The surface this binder covers is a patchwork of loops and strand edges. It offers an exposed tryptophan, a glycine-rich stretch, a few acidic residues, and a cluster of arginines and lysines. The target is the Immunity MXAN-0049 protein domain-containing protein from Roseobacteraceae, possibly one domain of it.

Target sequence: MMIYRPNTAWEDVNAGLRWSENQNPKEDTGPANPSKYMDLDSFTAKPLEHPTFEFIDRYWVVAGGTIDEVGDIFQAFDEKNAVISQRVADIIRQFEPDLHDIVQIPRMWSFGSQQRIERPCYFINVHATARTVDMGRSQIAQITQKNTGREVIRLRALTKEACVVLADAAHGRHLWRDDITLATFMSEELVRALKSAEVRGFNFKECTVITH

The binder is a 68-residue minibinder, with two helices joined by a loop.

Starting binder sequence: MKTVIKFKMINALHSLQFELGGEDDIDSLDPADKEKMKKVYLKFREEVKKYPELQEIVEFYDEKLGLN

Modelled complex:
């Protein structure tokens, strides 16, 4: 009956991801998340469209860590681009085989090792939504998105007590987003499967689960 | 390596910034949330300051997090 937020364990050795705007992954010359690639940010909770696939094909995705340090998740689902290993993708497909956009990244670079990451990695877009966050009991923020000018509501919770979610959101679901804040959640069953596979790089943060 | 430490710092700060609901915009965070980011930034700041070529990112976070 637990519901989790699938955050990145940032204190572990996995450094963040960058897109290489100059298409030279040996040098770090660009911002971590350029606004022109916002579809890769997964902020809209919509199925991917064609321009996103074109961008994935043209640029390097750069992980800061060495080949041995990179884990199974390179950015949290709530950050910019959710990027996962083959085995994470396989486990997600076992639970929800046709639900998510899971797109192989053709050019991944290890900056720490100065070499290409040859094992398959995937961008994942989670666009299934459900009413999840209890807005009255949770800590939220209204912000203006810098790149669009839109007013949005986001979950602003660092603790279990500040993240209050409805148990019904997990009914028939394993990986989904809240329909208002777009925060990403996982079922207990999926988290147990990921932990049993000993995947690296997740910080699974428990939520406070309530009924209506 | 100087760029590895830069990546680690940026990942940690962006992860916390997004968890606080700030997305791309530190200025949208209230002072208490900026203080949380400042504590994480300080874990990296001394190492990053050793590299003259990284001073631009140090100046950016010093200004945004009230260290200058």
């Amino acid at each position: 009956m637990m519901i989790y937020r699938p955050n990145t364990a940032w204190e572990d050795v996995n450094a963040g991801l960058r897109w290489s705007e100059n298409q030279n992954p040996k040098e770090d010359t660009g911002p971590a998340n350029p606004s022109k690639y916002m579809d890769l940010d997964s902020f809209t909770a919509k199925p991917l469209e064609h321009p996103t696939f074109e961008f994935i094909d043209r640029y390097w995705v750069v992980a800061g860590g060495t080949i041995d340090e990179v884990g199974d998740i390179f950015q949290a689902f709530d950050e910019k681009n959710a990027v996962i290993s083959q085995r994470v993708a396989d486990i997600i497909r076992q639970f929800e085989p046709d639900l998510h956009d899971i797109v192989q990244i053709p050019r991944m670079w290890s900056f720490g090792s100065q070499q290409r990451i040859e094992r398959p990695c995937y961008f994942i877009n989670v666009h299934a939504t459900a009413r999840t966050v209890d807005m009255g009991r949770s800590q939220i923020a209204q912000i203006t998105q810098k790149n669009t000018g839109r007013e949005v509501i986001r979950l602003r919770a660092l603790t279990k007590e500040a993240c209050v979610v409805l148990a019904d959101a997990a009914h028939g679901r394993h990986l989904w987003r809240d329909d208002i804040t777009l925060a990403t959640f996982m079922s207990e069953e999926l988290v147990r499967a990921l932990k049993s596979a000993e995947v690296r790089g997740f910080n699974f943060k428990e939520c406070t689960v309530i009924t209506h | 390596m100087k760029t590895v430490i830069k990546f680690k710092m940026i990942n940690a700060l962006h992860s916390l910034q997004f968890e606080l609901g700030g997305e791309d915009d530190i200025d949208s965070l209230d002072p208490a949330d900026k203080e949380k980011m400042k504590k994480v930034y300080l874990k990296f700041r001394e190492e990053v300051k050793k590299y003259p070529e990284l001073q631009e990112i140090v100046e950016f976070y010093d200004e945004k997090l009230g260290l200058n």

Structures and outcomes here are all computed; nobody has measured binding.

In the starting model, helix 1 lies along most of the site. The binder's Phe7 packs among the target's Arg18, Val62, Gly64 and Phe111, and its Lys6 pairs with the target's Asp28. Further along, acidic binder residues in the loop and helix 2 face the target's Arg154 and Arg156. Each variant below is compared with the running best.

### Variant 1: positions 7 and 18

Carrying tyrosine in place of Phe7 and glutamate in place of Phe18, the binder is probably weaker than the running best. Both positions are on helix 1. Phe18 packs on the target's Phe43 and Glu79, and the model gives no trustworthy placement for either new side chain. A likely problem is Glu18, which brings negative charge towards the target's own Glu79. The running best stays as it is.

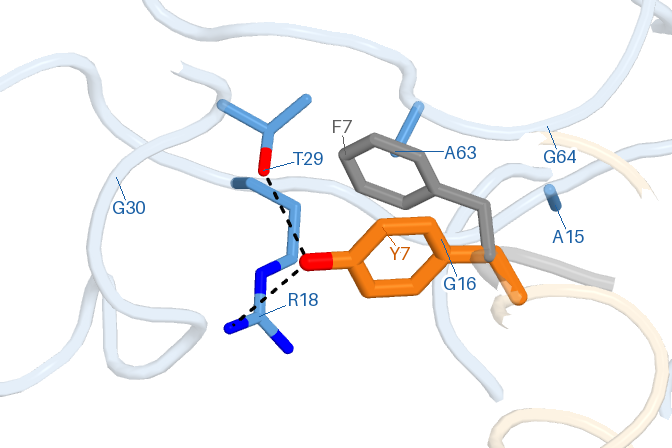
Tyrosine in place of Phe7, near the target's Arg18 and Gly64; old side chain gray, new one orange, target residues blue. Dashes in these pictures mark polar contacts in a single prediction; the discussion ignores those that don't recur across predictions.

### Variant 2: positions 4 and 11

The outcome of tyrosine in place of Val4 and tyrosine in place of Asn11 is a predicted loss for engagement of the target. Val4 only grazes the target's Gly64 and Gly112, while Asn11 packs against Ala15 and Gly16. Neither tyrosine settles into a reliable modelled position. Perhaps the larger rings are hard to fit where smaller side chains sat, though the pair can't be separated. Neither is kept.

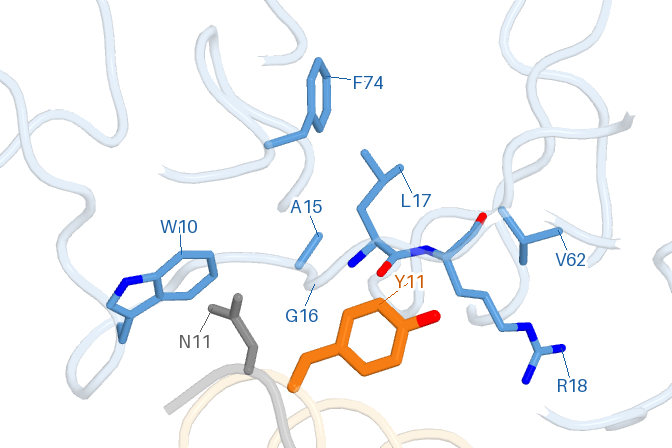
Tyrosine in place of Asn11, with the target's Trp10, Ala15, Gly16 and Arg18.

### Variant 3: positions 15 and 19

The sequence containing lysine in place of Ser15 and tyrosine in place of Glu19 is predicted to bind the target more loosely. Before the change, Ser15 hydrogen-bonds to the target's Glu79, and Glu19 hydrogen-bonds to Asn7 and forms a salt bridge with Lys205. The new contacts can't be read with confidence. Tyrosine carries no negative charge to offer Lys205, which may contribute. The running best is unchanged.

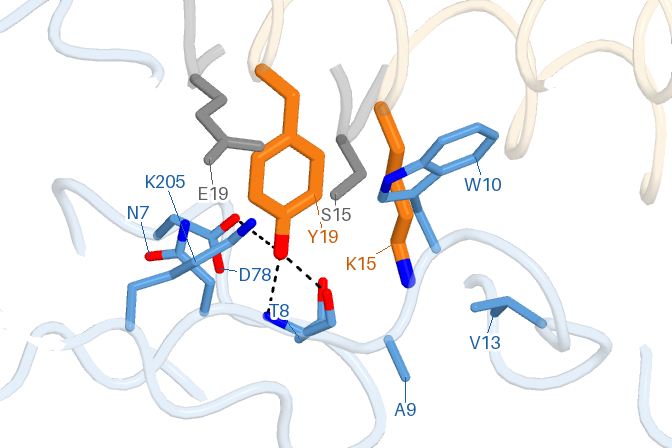
Lysine in place of Ser15 and tyrosine in place of Glu19, near the target's Asn7, Trp10, Asp78 and Lys205.

### Variant 4: positions 14 and 33

Next, the variant with phenylalanine in place of His14 and glutamate in place of Asp33: it is predicted to bind the target far more tightly than the running best. On helix 2, Glu33 keeps the salt bridge with the target's Arg156 and adds packing on Arg156 and Leu158. Phe14, like His14, only skims Glu79. Elsewhere, Leu16 now packs on Trp10, and Glu19 trades Lys205 for Asn7 and the backbone of Thr8. Glutamate's extra length may help it cover Arg156, but the two substitutions arrive together, so the credit is shared. Both are carried forward.

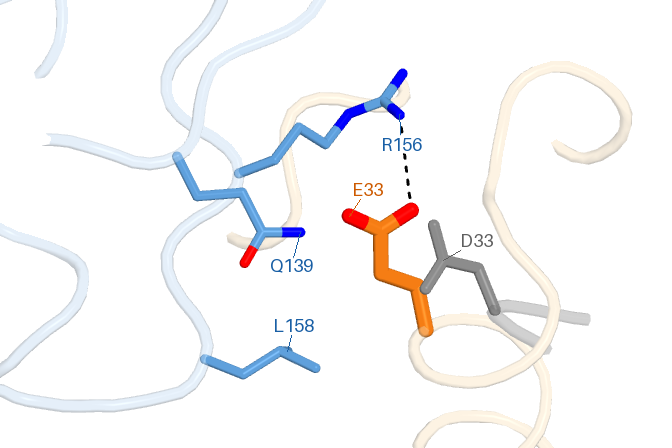
Glutamate in place of Asp33, beside the target's Arg156 and Leu158.

### Variant 5: position 11

For the variant with tryptophan in place of Asn11, predicted affinity relative to the running best falls sharply. Asn11 now rests on the target's Gly16 alone, and the model cannot place the tryptophan convincingly. This substitution is tested by itself, so the loss belongs to it. Size is the plausible culprit: tryptophan is far bulkier than asparagine. Asn11 stays.

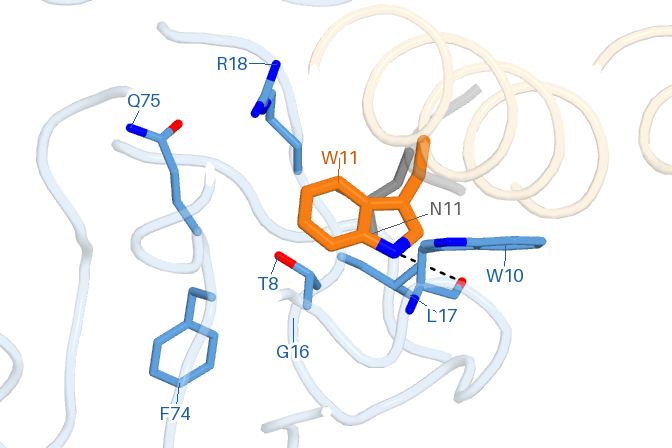
Tryptophan in place of Asn11, near the target's Trp10, Gly16 and Arg18.

### Variant 6: positions 23 and 24

All told, the variant with serine in place of Glu23 and lysine in place of Asp24 is predicted to bind the target much more weakly. Both residues are in the loop between the helices. Glu23 forms a salt bridge with the target's Arg154, hydrogen-bonds to Gln145 and packs on Ile143; Asp24 lies close to Lys146. No dependable pose emerges for the replacements. The pair removes two negative charges and adds a positive one beside a basic patch, a reasonable explanation for the loss. The running best holds.

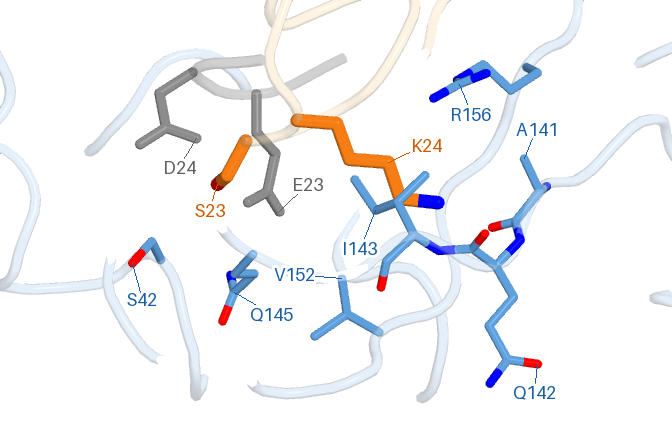
Serine in place of Glu23 and lysine in place of Asp24, laid onto the earlier design's pose, near the target's Ile143, Gln145 and Arg156.

### Variant 7: position 19

Carrying glutamine in place of Glu19, the binder is probably far weaker than the running best. Glu19's side chain hydrogen-bonds to the backbone of the target's Thr8, with further hydrogen bonds to Thr8 and Trp10. Gln19 still packs on Asn7, but it loses those bonds and picks up one to Asp78. Leu16 also comes off Trp10. Glutamine is nearly the same size as glutamate, so the missing charge probably matters. Glu19 stays.

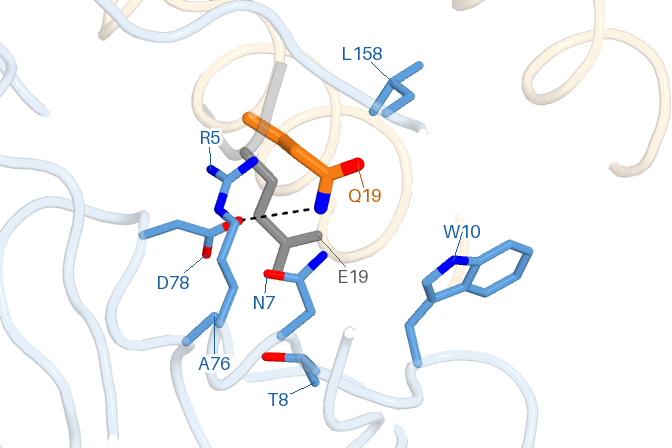
Glutamine in place of Glu19, with the target's Asn7, Thr8, Trp10 and Asp78.

### Variant 8: position 33

The outcome of aspartate in place of Glu33 is a large predicted loss for engagement of the target. Here the earlier change on helix 2 is reversed while Phe14 remains. Glu33 packs on the target's Arg156 and Leu158 and pairs with Arg156; the model has no firm placement for Asp33. The charge is the same and the side chain is shorter, which suggests that reach matters here. Glu33 is retained.

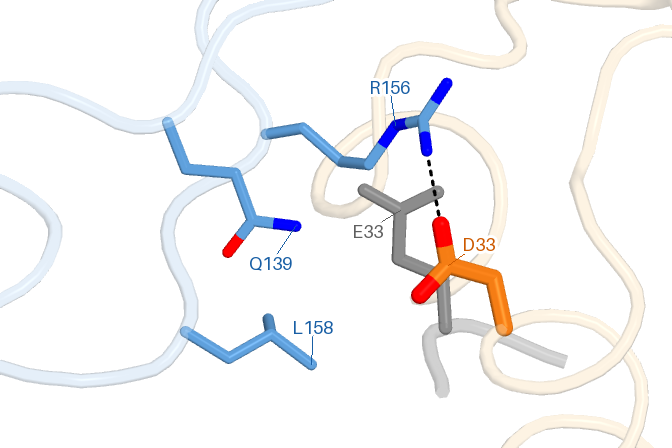
Aspartate in place of Glu33, with the target's Gln139, Arg156 and Leu158.

### Variant 9: positions 18 and 20

The sequence containing valine in place of Phe18 and isoleucine in place of Leu20 is predicted to bind the target much more loosely. Phe18 packs on the target's Asp78 and Glu79, whereas Val18 reaches only Asp78. At position 20, the backbone hydrogen bond to Arg156 survives, and Ile20 even gains packing on Leu158. Valine's smaller surface may explain part of the drop, but the contacts don't account for its size. Neither change is kept.

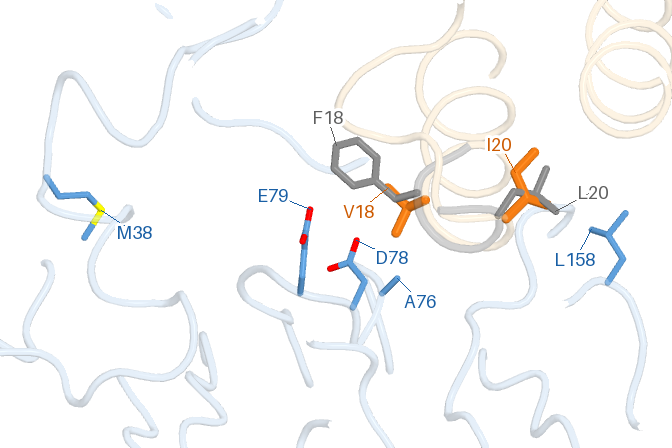
Valine in place of Phe18 and isoleucine in place of Leu20, near the target's Asp78, Glu79 and Leu158.

### Variant 10: position 36

Now glutamine in place of Lys36, on helix 2: this variant is predicted to bind the target more tightly than the running best. The local contacts hardly explain it, since both side chains merely brush the target's Leu158. Elsewhere, the binder's Lys8 regains a salt bridge with Glu69. One possibility is that removing a positive charge suits a site rich in arginine. Gln36 is carried forward.

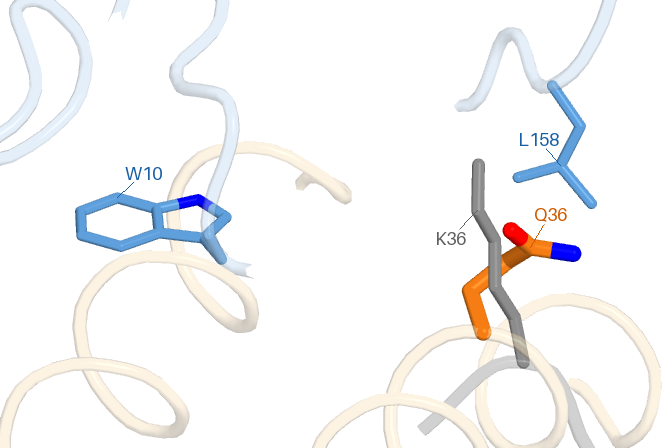
Glutamine in place of Lys36, beside the target's Trp10 and Leu158.

### Variant 11: positions 7 and 17

For the variant with tyrosine in place of Phe7 and phenylalanine in place of Gln17, predicted affinity relative to the running best rises. Tyr7 stays packed on the target's Arg18, Gly64 and Phe111, gives up Val62, and gains a hydrogen bond to Asp28. Position 17 makes no steady target contact before or after. Tyrosine keeps the aromatic ring while adding a polar group, a fair reason for it to suit this spot, though Phe17's share is unknown. Both are carried forward.

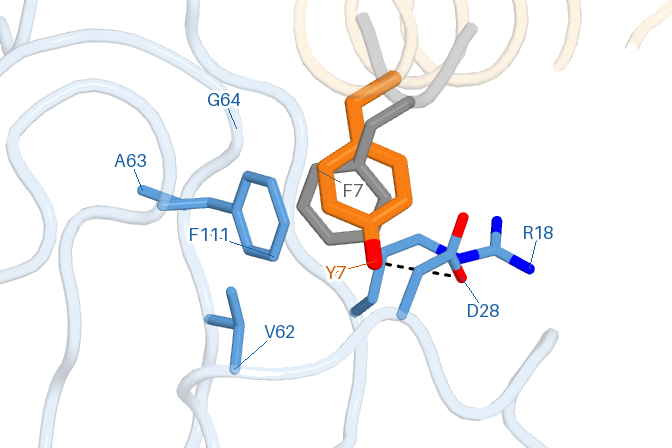
Tyrosine in place of Phe7, with the target's Arg18, Asp28, Gly64 and Phe111.

### Variant 12: positions 12 and 25

All told, the variant with serine in place of Ala12 and glutamine in place of Asp25 is predicted to bind the target much more weakly. Ala12, on helix 1, just touches the target's Trp10. Asp25, in the loop, forms a salt bridge with Lys146. The new poses are too uncertain to interpret, but neutral glutamine cannot keep that salt bridge, which may be part of the cost. The running best remains.

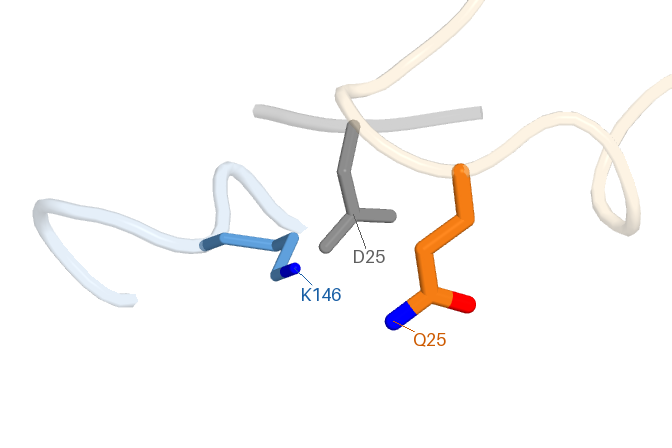
Glutamine in place of Asp25, facing the target's Lys146.

### Variant 13: positions 18 and 28

Carrying tyrosine in place of Phe18 and asparagine in place of Ser28, the binder is probably no different from the running best. The contacts agree. Tyr18 packs on the target's Asp78 and Glu79 as Phe18 does, and Asn28 keeps both the packing on Ile143 and the backbone hydrogen bond to Arg156. Retaining the aromatic ring at 18 probably helps preserve the fit. With nothing gained, the running best stays.

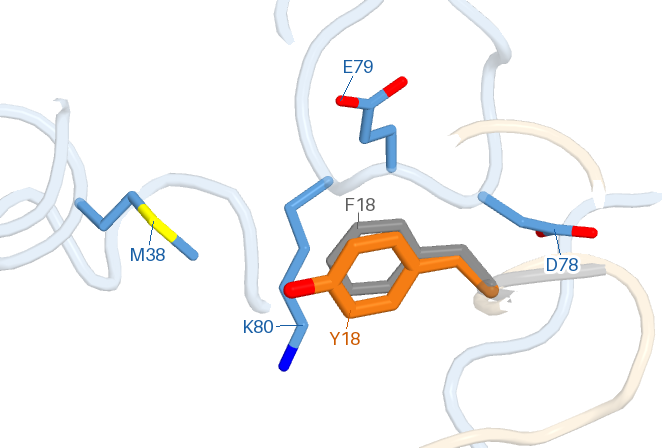
Tyrosine in place of Phe18, near the target's Asp78 and Glu79.

### Variant 14: positions 16 and 40

The outcome of glutamate in place of Leu16 and threonine in place of Val40 is a large predicted loss for engagement of the target. One residue from each helix packs on the target's Trp10, and both are greasy. Their replacements have no reliable modelled pose. Putting a charge and a polar group against tryptophan probably weakens that hydrophobic contact. Leu16 and Val40 stay.

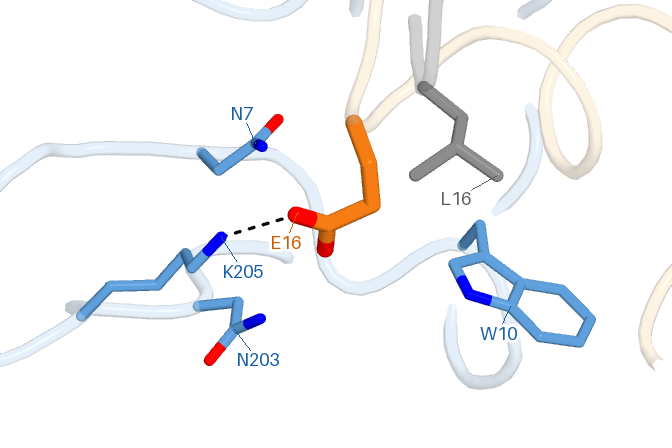
Glutamate in place of Leu16, with the target's Asn7, Trp10 and Lys205.

### Variant 15: positions 19 and 23

The sequence containing aspartate in place of Glu19 and arginine in place of Glu23 is predicted to bind the target much more loosely. Asp19 keeps the hydrogen bond to the backbone of the target's Thr8 but loses a further one to Thr8. Arg23 packs on Phe43 and Ile143, yet sits close to Arg154, where Glu23 had a salt bridge. That like-charge encounter is a probable cause. Tyr7's bond to Asp28 and Asp30's salt bridge with Arg156 vanish too. Neither change is kept.

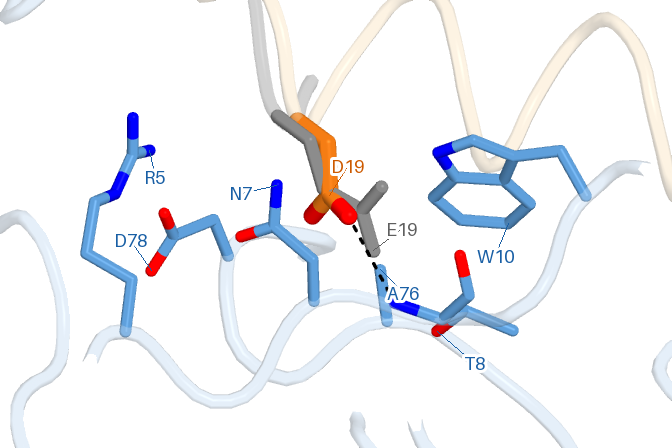
Aspartate in place of Glu19, near the target's Arg5, Asn7, Thr8 and Asp78.

### The final design

The overall best is the sequence carrying Tyr7, Phe14, Phe17, Glu33 and Gln36, predicted to be far stronger than the start.

Final binder sequence: MKTVIKYKMINALFSLFFELGGEDDIDSLDPAEKEQMKKVYLKFREEVKKYPELQEIVEFYDEKLGLN

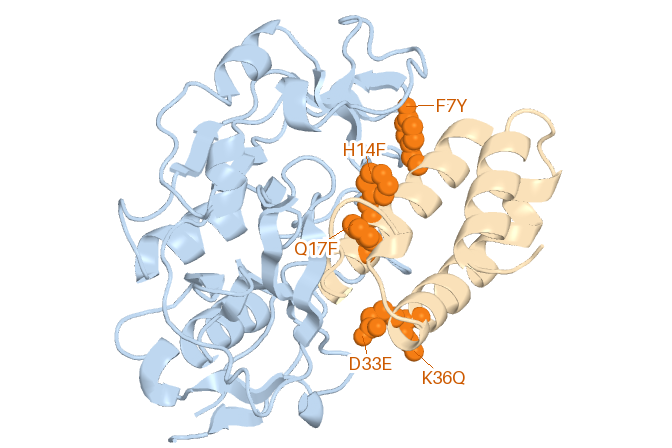
The whole final complex, target pale blue and binder pale orange, with the side chains that differ from the start as orange spheres.

### What this target wants from a binder

The predictions favor acidic side chains against the basic patch. Glu33 is the clearest case: facing Arg156, glutamate is preferred to the shorter aspartate. Glu23 and Asp25 appear to play similar roles opposite Arg154 and Lys146, although their replacements were only tried alongside other changes. Glu19 should stay glutamate beside Asn7 and Thr8; glutamine alone is costly, and tyrosine and aspartate fared badly in company.

Around Trp10, the predictions favor hydrophobic residues at 16 and 40, though those two were only changed together. An aromatic ring suits position 18: tyrosine holds level, while variants with glutamate or valine lose. Position 7 also accepts tyrosine, which can reach Asp28, but its gain came together with Phe17.

Things to avoid are bulky aromatics at 11, beside Gly16, and positive charge in the loop facing Arg154 and Lys146. At position 36, neutral glutamine is favored over lysine, for reasons the contacts leave open.